The target is a nucleotidyltransferase family protein from a Gammaproteobacteria bacterium.

Target sequence: MLGGKRTDSLRGTALILAAGASVRFGSDKKDIPFANKTLLQHTVELYCTVFRKVLVVVRAPINKKVTSFPENVETVIATDARHGLSQSLRAGIVHAQKDPWIVVGLMDMPYVNVRTLENLAARMESTTAAIVRLRFKEQYGNPVGFKQECYSQLCELTGDQGARTLFHTGKFRVETLEVDDRGILIDIDTPEQLNEYRSSDS

Starting minibinder sequence: MMTIEELKSEENVEFMKQYIKAYPKERKAAGKPIDLEELLELIKDVLEEEFPDFEPSPESDEYLLKLMKKFINQ

All structures and binding effects here are computed estimates that only experiments could confirm.

The first step is Y19H. The binder's Tyr19, on helix 2, rests against the target's Pro61, Ile77 and Thr79 and hydrogen bonds to the Thr79 backbone. For Y19H, the model expects binding to fall sharply, and it cannot place the binder reliably. Histidine's smaller, more polar ring probably covers this largely nonpolar patch poorly. The starting design remains the running best.

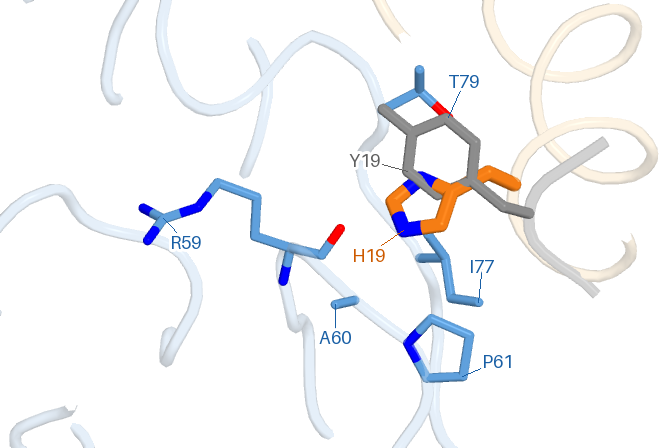
Y19H beside the target's Pro61, Ile77 and Thr79, with the old side chain in gray, the new one in orange and target residues in blue. The close-ups each come from a single predicted structure, whose polar contacts are dashed; a bond that most other predictions lack is treated as absent in the text.

Next comes Y23V, one turn along the helix, where the binder's Tyr23 leans on the target's Thr79. Given Y23V, the model would expect diminished binding. Valine still reaches Thr79, but the binder's Glu26 loses its hydrogen bond to the target's Asp80 backbone, and the binder's Val46 leaves the target's Ala60. A bulky ring here may help seat its neighbors, and Tyr23 stays.

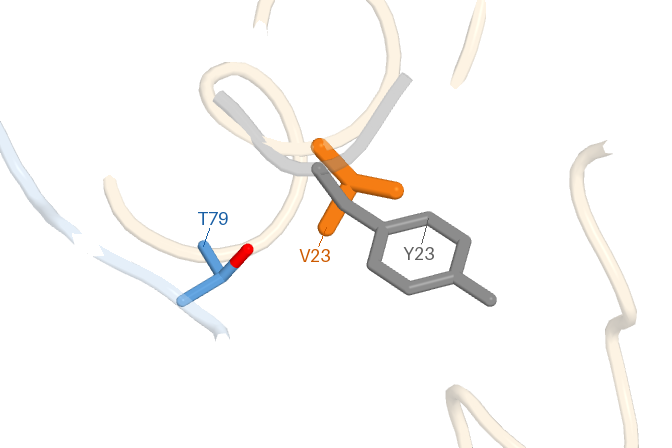
Y23V next to the target's Thr79.

Step three is E11Y+F15A+Y19S+L42N. On the binder, Glu11 hydrogen bonds to the target's Asn63, Phe15 covers Ala60 and Pro61, Tyr19 fills the neighboring patch, and Leu42 on helix 3 grazes Thr79 and Arg82. After these mutations, the binder is predicted to bind far more loosely, with no dependable pose. Removing two aromatic rings plausibly strips away much of the nonpolar contact, though no single mutation can be blamed. The set is dropped.

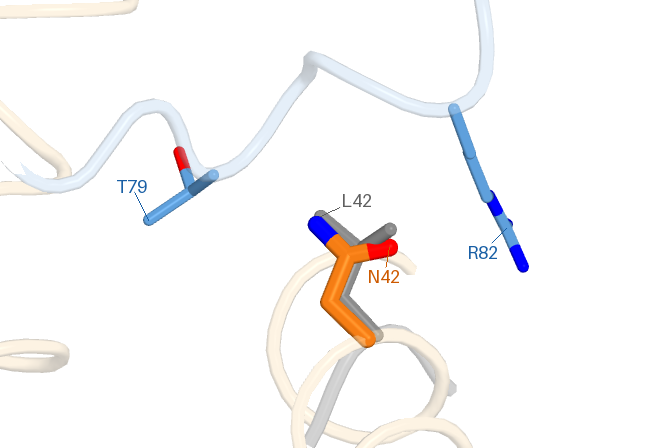
L42N, overlaid on the earlier design's pose, near the target's Thr79 and Arg82.

E26N shortens a residue on the binder's helix 2 that lies against the target's Ala78 and Thr79, hydrogen bonding to Thr79 and to the backbone from Ala78 through Asp80. For E26N, the model expects binding to rise. Asn26 keeps a hydrogen bond to Thr79 and finds the backbone of the target's Ile77. A neutral amide can both donate and accept hydrogen bonds, and it may also help by removing a negative charge near Asp80. This becomes the running best.

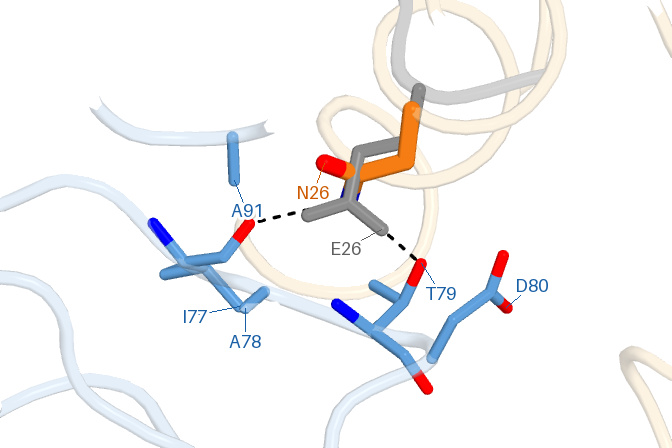
E26N with the target's Ile77, Ala78, Thr79 and Asp80.

Step five is N26V+D45A+P52L. Besides that new asparagine, it replaces the binder's Asp45, which forms a salt bridge with the target's Arg82, and Pro52, a loop residue with no lasting target contact. Given this set, the model would expect greatly diminished binding, and it finds no convincing pose. Valine and alanine side chains cannot make the polar interactions they replace, which may explain the loss, although the loop change could contribute. None is kept.

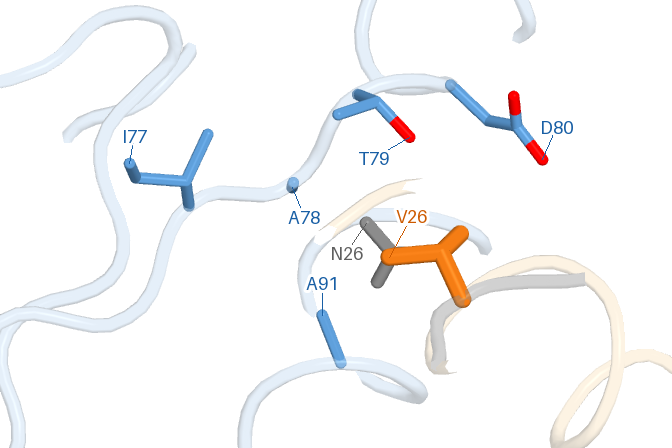
N26V, overlaid on the earlier design's pose, beside the target's Ile77 through Asp80.

Y23Q+N26H+R27N+D45Q alters the binder's ring on the target's Thr79, its hydrogen bonds to Ile77 and Thr79, and two salt bridges: binder Arg27 to target Asp80, and binder Asp45 to target Arg82. After this step, the binder is expected to bind much more loosely, and its position is uncertain. The replacements are all polar, but they probably cannot reproduce the shapes and charge pairs of the originals. The running best is unchanged.

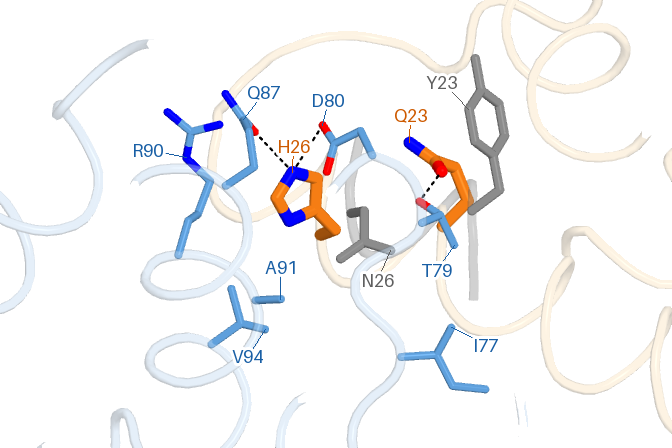
N26H and Y23Q near the target's Ile77, Thr79 and Asp80.

Step seven is Y19F+Y23Q+L42Y+V46E. The binder's two tyrosines flank the target's Thr79, while its Leu42 rests on Arg82 and its Val46 on Ala60. For this combination, the model expects binding to fall steeply, with no trustworthy pose. Losing the ring at 23, crowding position 42 or pressing a charge against Ala60 could each be responsible. The set is discarded without revealing what any one mutation does.

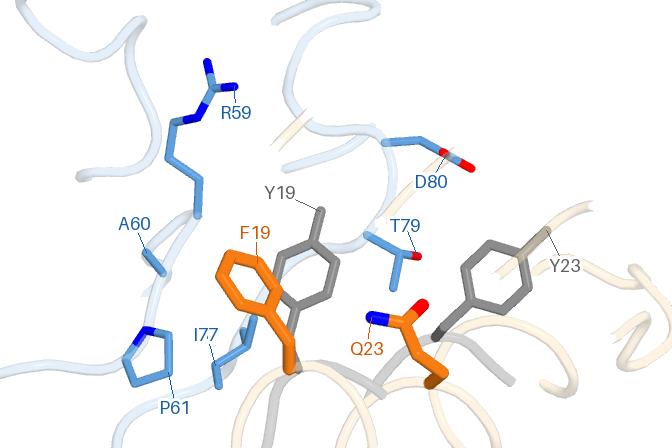
Y19F and Y23Q with the target's Ala60, Pro61, Ile77 and Thr79.

Y19F+K25F+V46T again removes the hydroxyl that links the binder's Tyr19 to the target's Thr79 backbone. It also replaces Lys25, which has no stable target contact, and Val46, which touches the target's Ala60. Given these mutations, the model would expect improved binding.

Phe19 still covers Pro61, Ile77 and Thr79, so the hydroxyl appears dispensable. Phe25 reaches a new patch on a target helix, Val94 and His95. Thr46 only brushes Arg59 and Ala60, and the binder's Leu42 eases off Arg82. The added nonpolar contact at 25 is a plausible source of the gain, though it is not tested alone. All three mutations enter the running best.

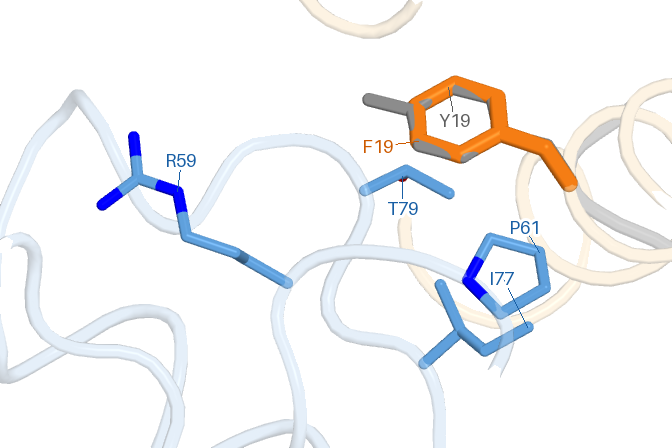
Y19F beside the target's Arg59, Pro61, Ile77 and Thr79.

Step nine is F25K+L42I+P58G+Q74E. The binder's Phe25 sits on the target's Val94 and His95, and Leu42 lightly touches Thr79 and Arg82, while Pro58 and Gln74 make no sustained contact. After this step, the binder is predicted to bind more loosely. Lys25 gives up the helix patch, Ile42 stays marginal, and the other two remain off the target. This fits a useful role for Phe25 without proving it, and the running best stands.

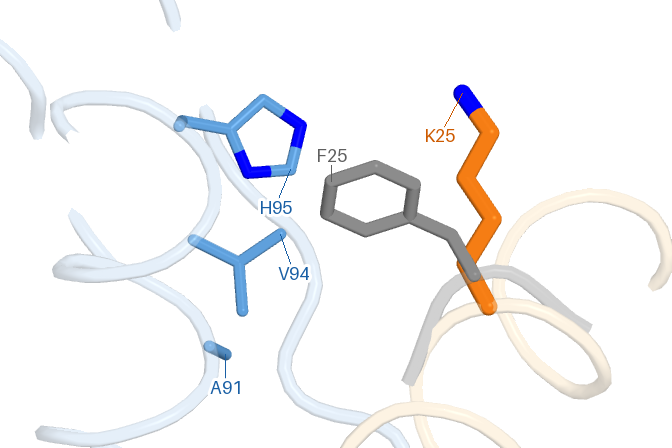
F25K near the target's Ala91, Val94 and His95.

D61E lengthens an acidic residue on the binder's helix 4 that has no regular contact with the target. For D61E, the model expects binding to hold about level. Glu61 also stays clear, although the binder's Leu42 settles onto the target's Arg82. Keeping the same charge away from the interface probably changes little, and the mutation is not adopted.

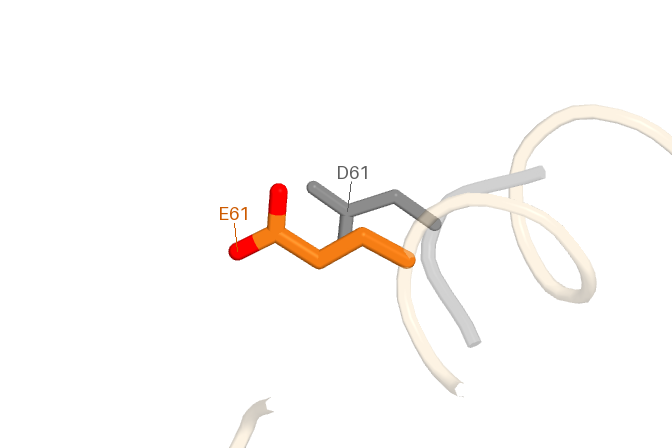
D61E, with no target residue close enough to be drawn.

F19Y+A22M+L42F+E49K changes the binder's Phe19 and Ala22, which both touch the target's Ile77, along with Leu42 at the edge of Arg82 and Glu49, the salt bridge partner of the target's Arg59. Given this set, the model would expect severely diminished binding, and no clear pose emerges. Tyrosine has already fitted at 19, so suspicion falls on the added bulk at 22 and 42, or on a lysine facing an arginine. Nothing carries forward.

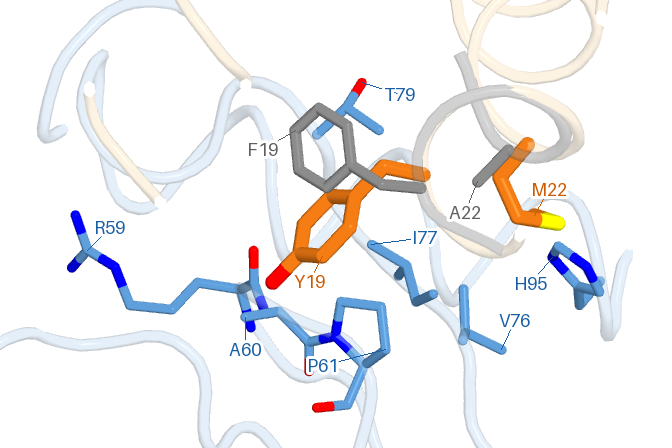
F19Y and A22M, overlaid on the earlier design's pose, near the target's Arg59, Pro61, Ile77 and Thr79.

Y23F removes the hydroxyl from the binder's ring on the target's Thr79. After Y23F, the binder is expected to bind about as before. Phe23 keeps that contact. Elsewhere on the binder, Arg27 pairs with the target's Asp80 and Leu42 meets Arg82, but Glu38 comes near the like-charged Asp80. Set beside Y23V, this suggests that the ring matters more than its hydroxyl. The running best keeps Tyr23.

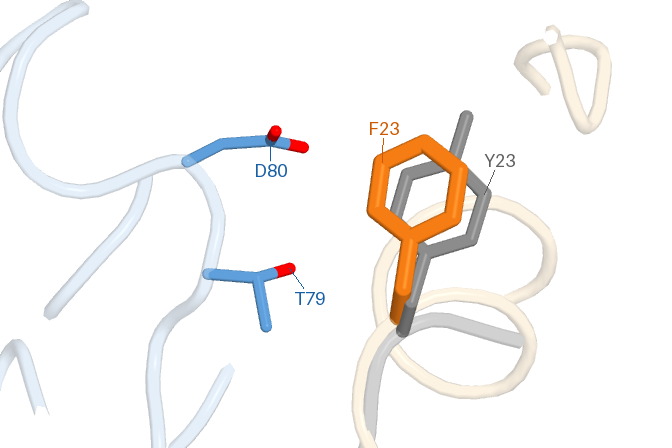
Y23F with the target's Thr79 and Asp80.

E10P replaces a glutamate early in the binder's helix 2 that does not consistently touch the target. For E10P, the model expects binding to stay roughly level. Pro10 makes no steady contact either. Proline often disrupts helices but is better tolerated near their beginnings, which may apply here. The mutation is left behind.

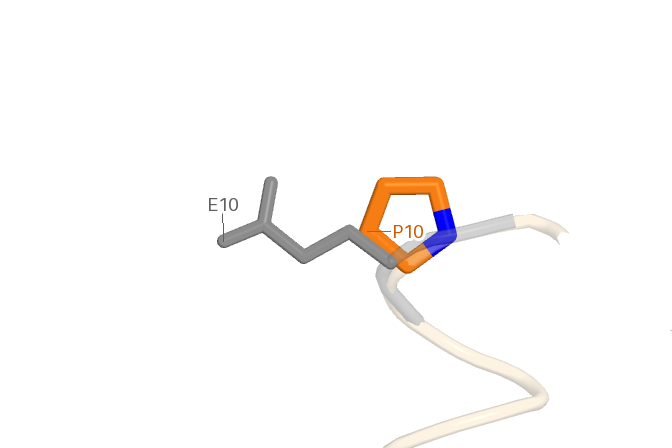
E10P, with no target residue near enough to be shown.

Step fourteen is Y23F+E38Y+P58G+Y63F. The binder's Tyr23 lies on the target's Thr79, and Glu38 on helix 3 just reaches the target's His83. Pro58 and Tyr63, on the binder's helix 4, have no persistent contact. Given these mutations, the model would expect improved binding.

Tyr38 hydrogen bonds to the target's Asp80 and His83, and the binder's Arg27 forms a salt bridge with Asp80. Phe23 stays on Thr79, while Gly58 and Phe63 remain out of contact. Since Y23F alone made little difference, trading an acid near Asp80 for a hydrogen bond donor is an attractive explanation, but the helix 4 mutations may share the credit. This is the new running best.

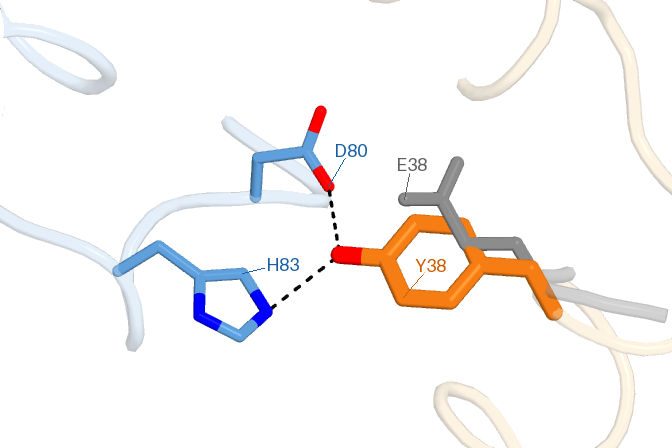
E38Y beside the target's Asp80 and His83.

E11V replaces the binder glutamate that hydrogen bonds to the target's Asn63. After E11V, the binder is predicted to bind far more loosely, and the model cannot settle on a placement. Valine's side chain cannot make that bond and is less comfortable in a helix, though one lost contact may not fully explain so large an effect. Glu11 stays.

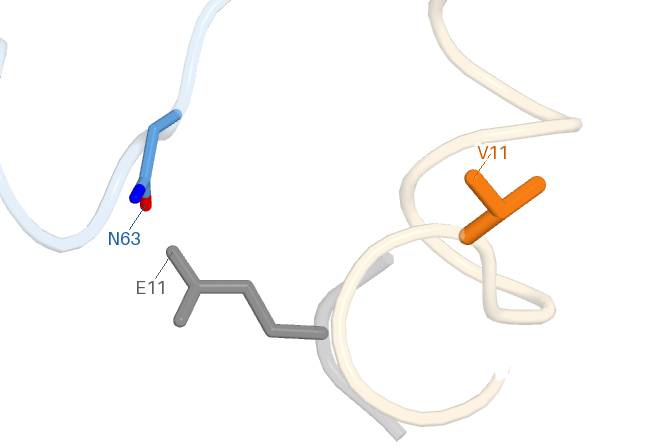
E11V, overlaid on the earlier design's pose, near the target's Asn63.

F15V+Q18V+L42I changes the binder's Phe15 on the target's Ala60 and Pro61, Gln18 on Pro61, and Leu42 on Arg82. For this set, the model expects binding to fall heavily, leaving no reliable pose. Ile42 was compatible with a pose in step nine, so the valines are the likelier cause: they may be too short to enclose Pro61 and may weaken helix 2. The set is rejected.

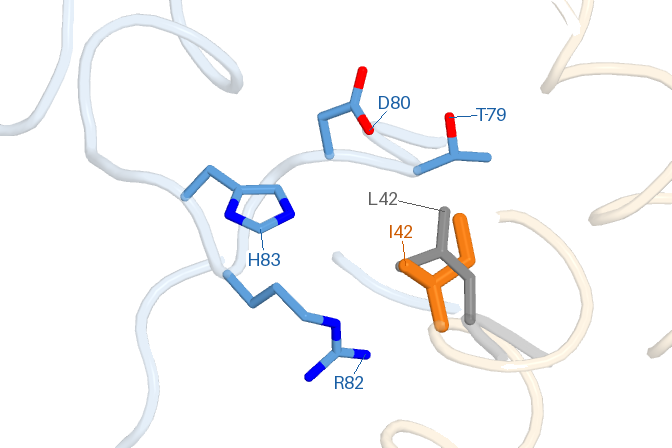
L42I near the target's Thr79, Asp80, Arg82 and His83.

The best design overall comes from step fourteen and carries Y19F+Y23F+K25F+E26N+E38Y+V46T+P58G+Y63F. Its interface is modelled with confidence, and it is predicted to bind far better than the starting design.

Final sequence: MMTIEELKSEENVEFMKQFIKAFPFNRKAAGKPIDLEYLLELIKDTLEEEFPDFEPSGESDEFLLKLMKKFINQ

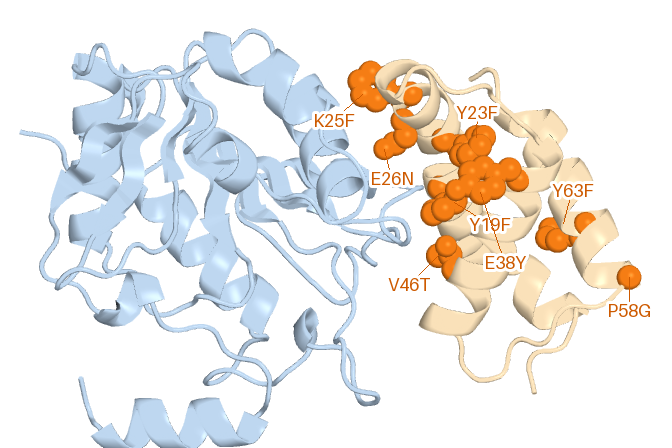
The final complex, with the target in pale blue, the binder in pale orange and side chains that differ from the start as orange spheres.

Against this target, the predictions favor an aromatic face on the binder's helix 2. Phe15 and Phe19, helped by Gln18 and a small Ala22, cover the target's Ala60, Pro61 and Ile77. Position 23 takes either phenylalanine or tyrosine against Thr79, and Phe25 extends the contact to Val94 and His95.

Around that face, the predictions favor matched polar partners: binder Glu11 for target Asn63, a short neutral Asn26 for the Ile77 backbone, Arg27 for Asp80, and Tyr38 for Asp80 and His83. On helix 3, the acidic Asp45 and Glu49 meet the target's Arg82 and Arg59, with Leu42 resting on Arg82.

The predictions argue against shrinking the rings at 19 or 23 and against valine at 11. With less certainty, because these mutations come only in groups, they also discourage small residues at 15, extra bulk at 22 or 42, removing or reversing the charges that face the target's arginines, and keeping an acid at 38 beside Asp80.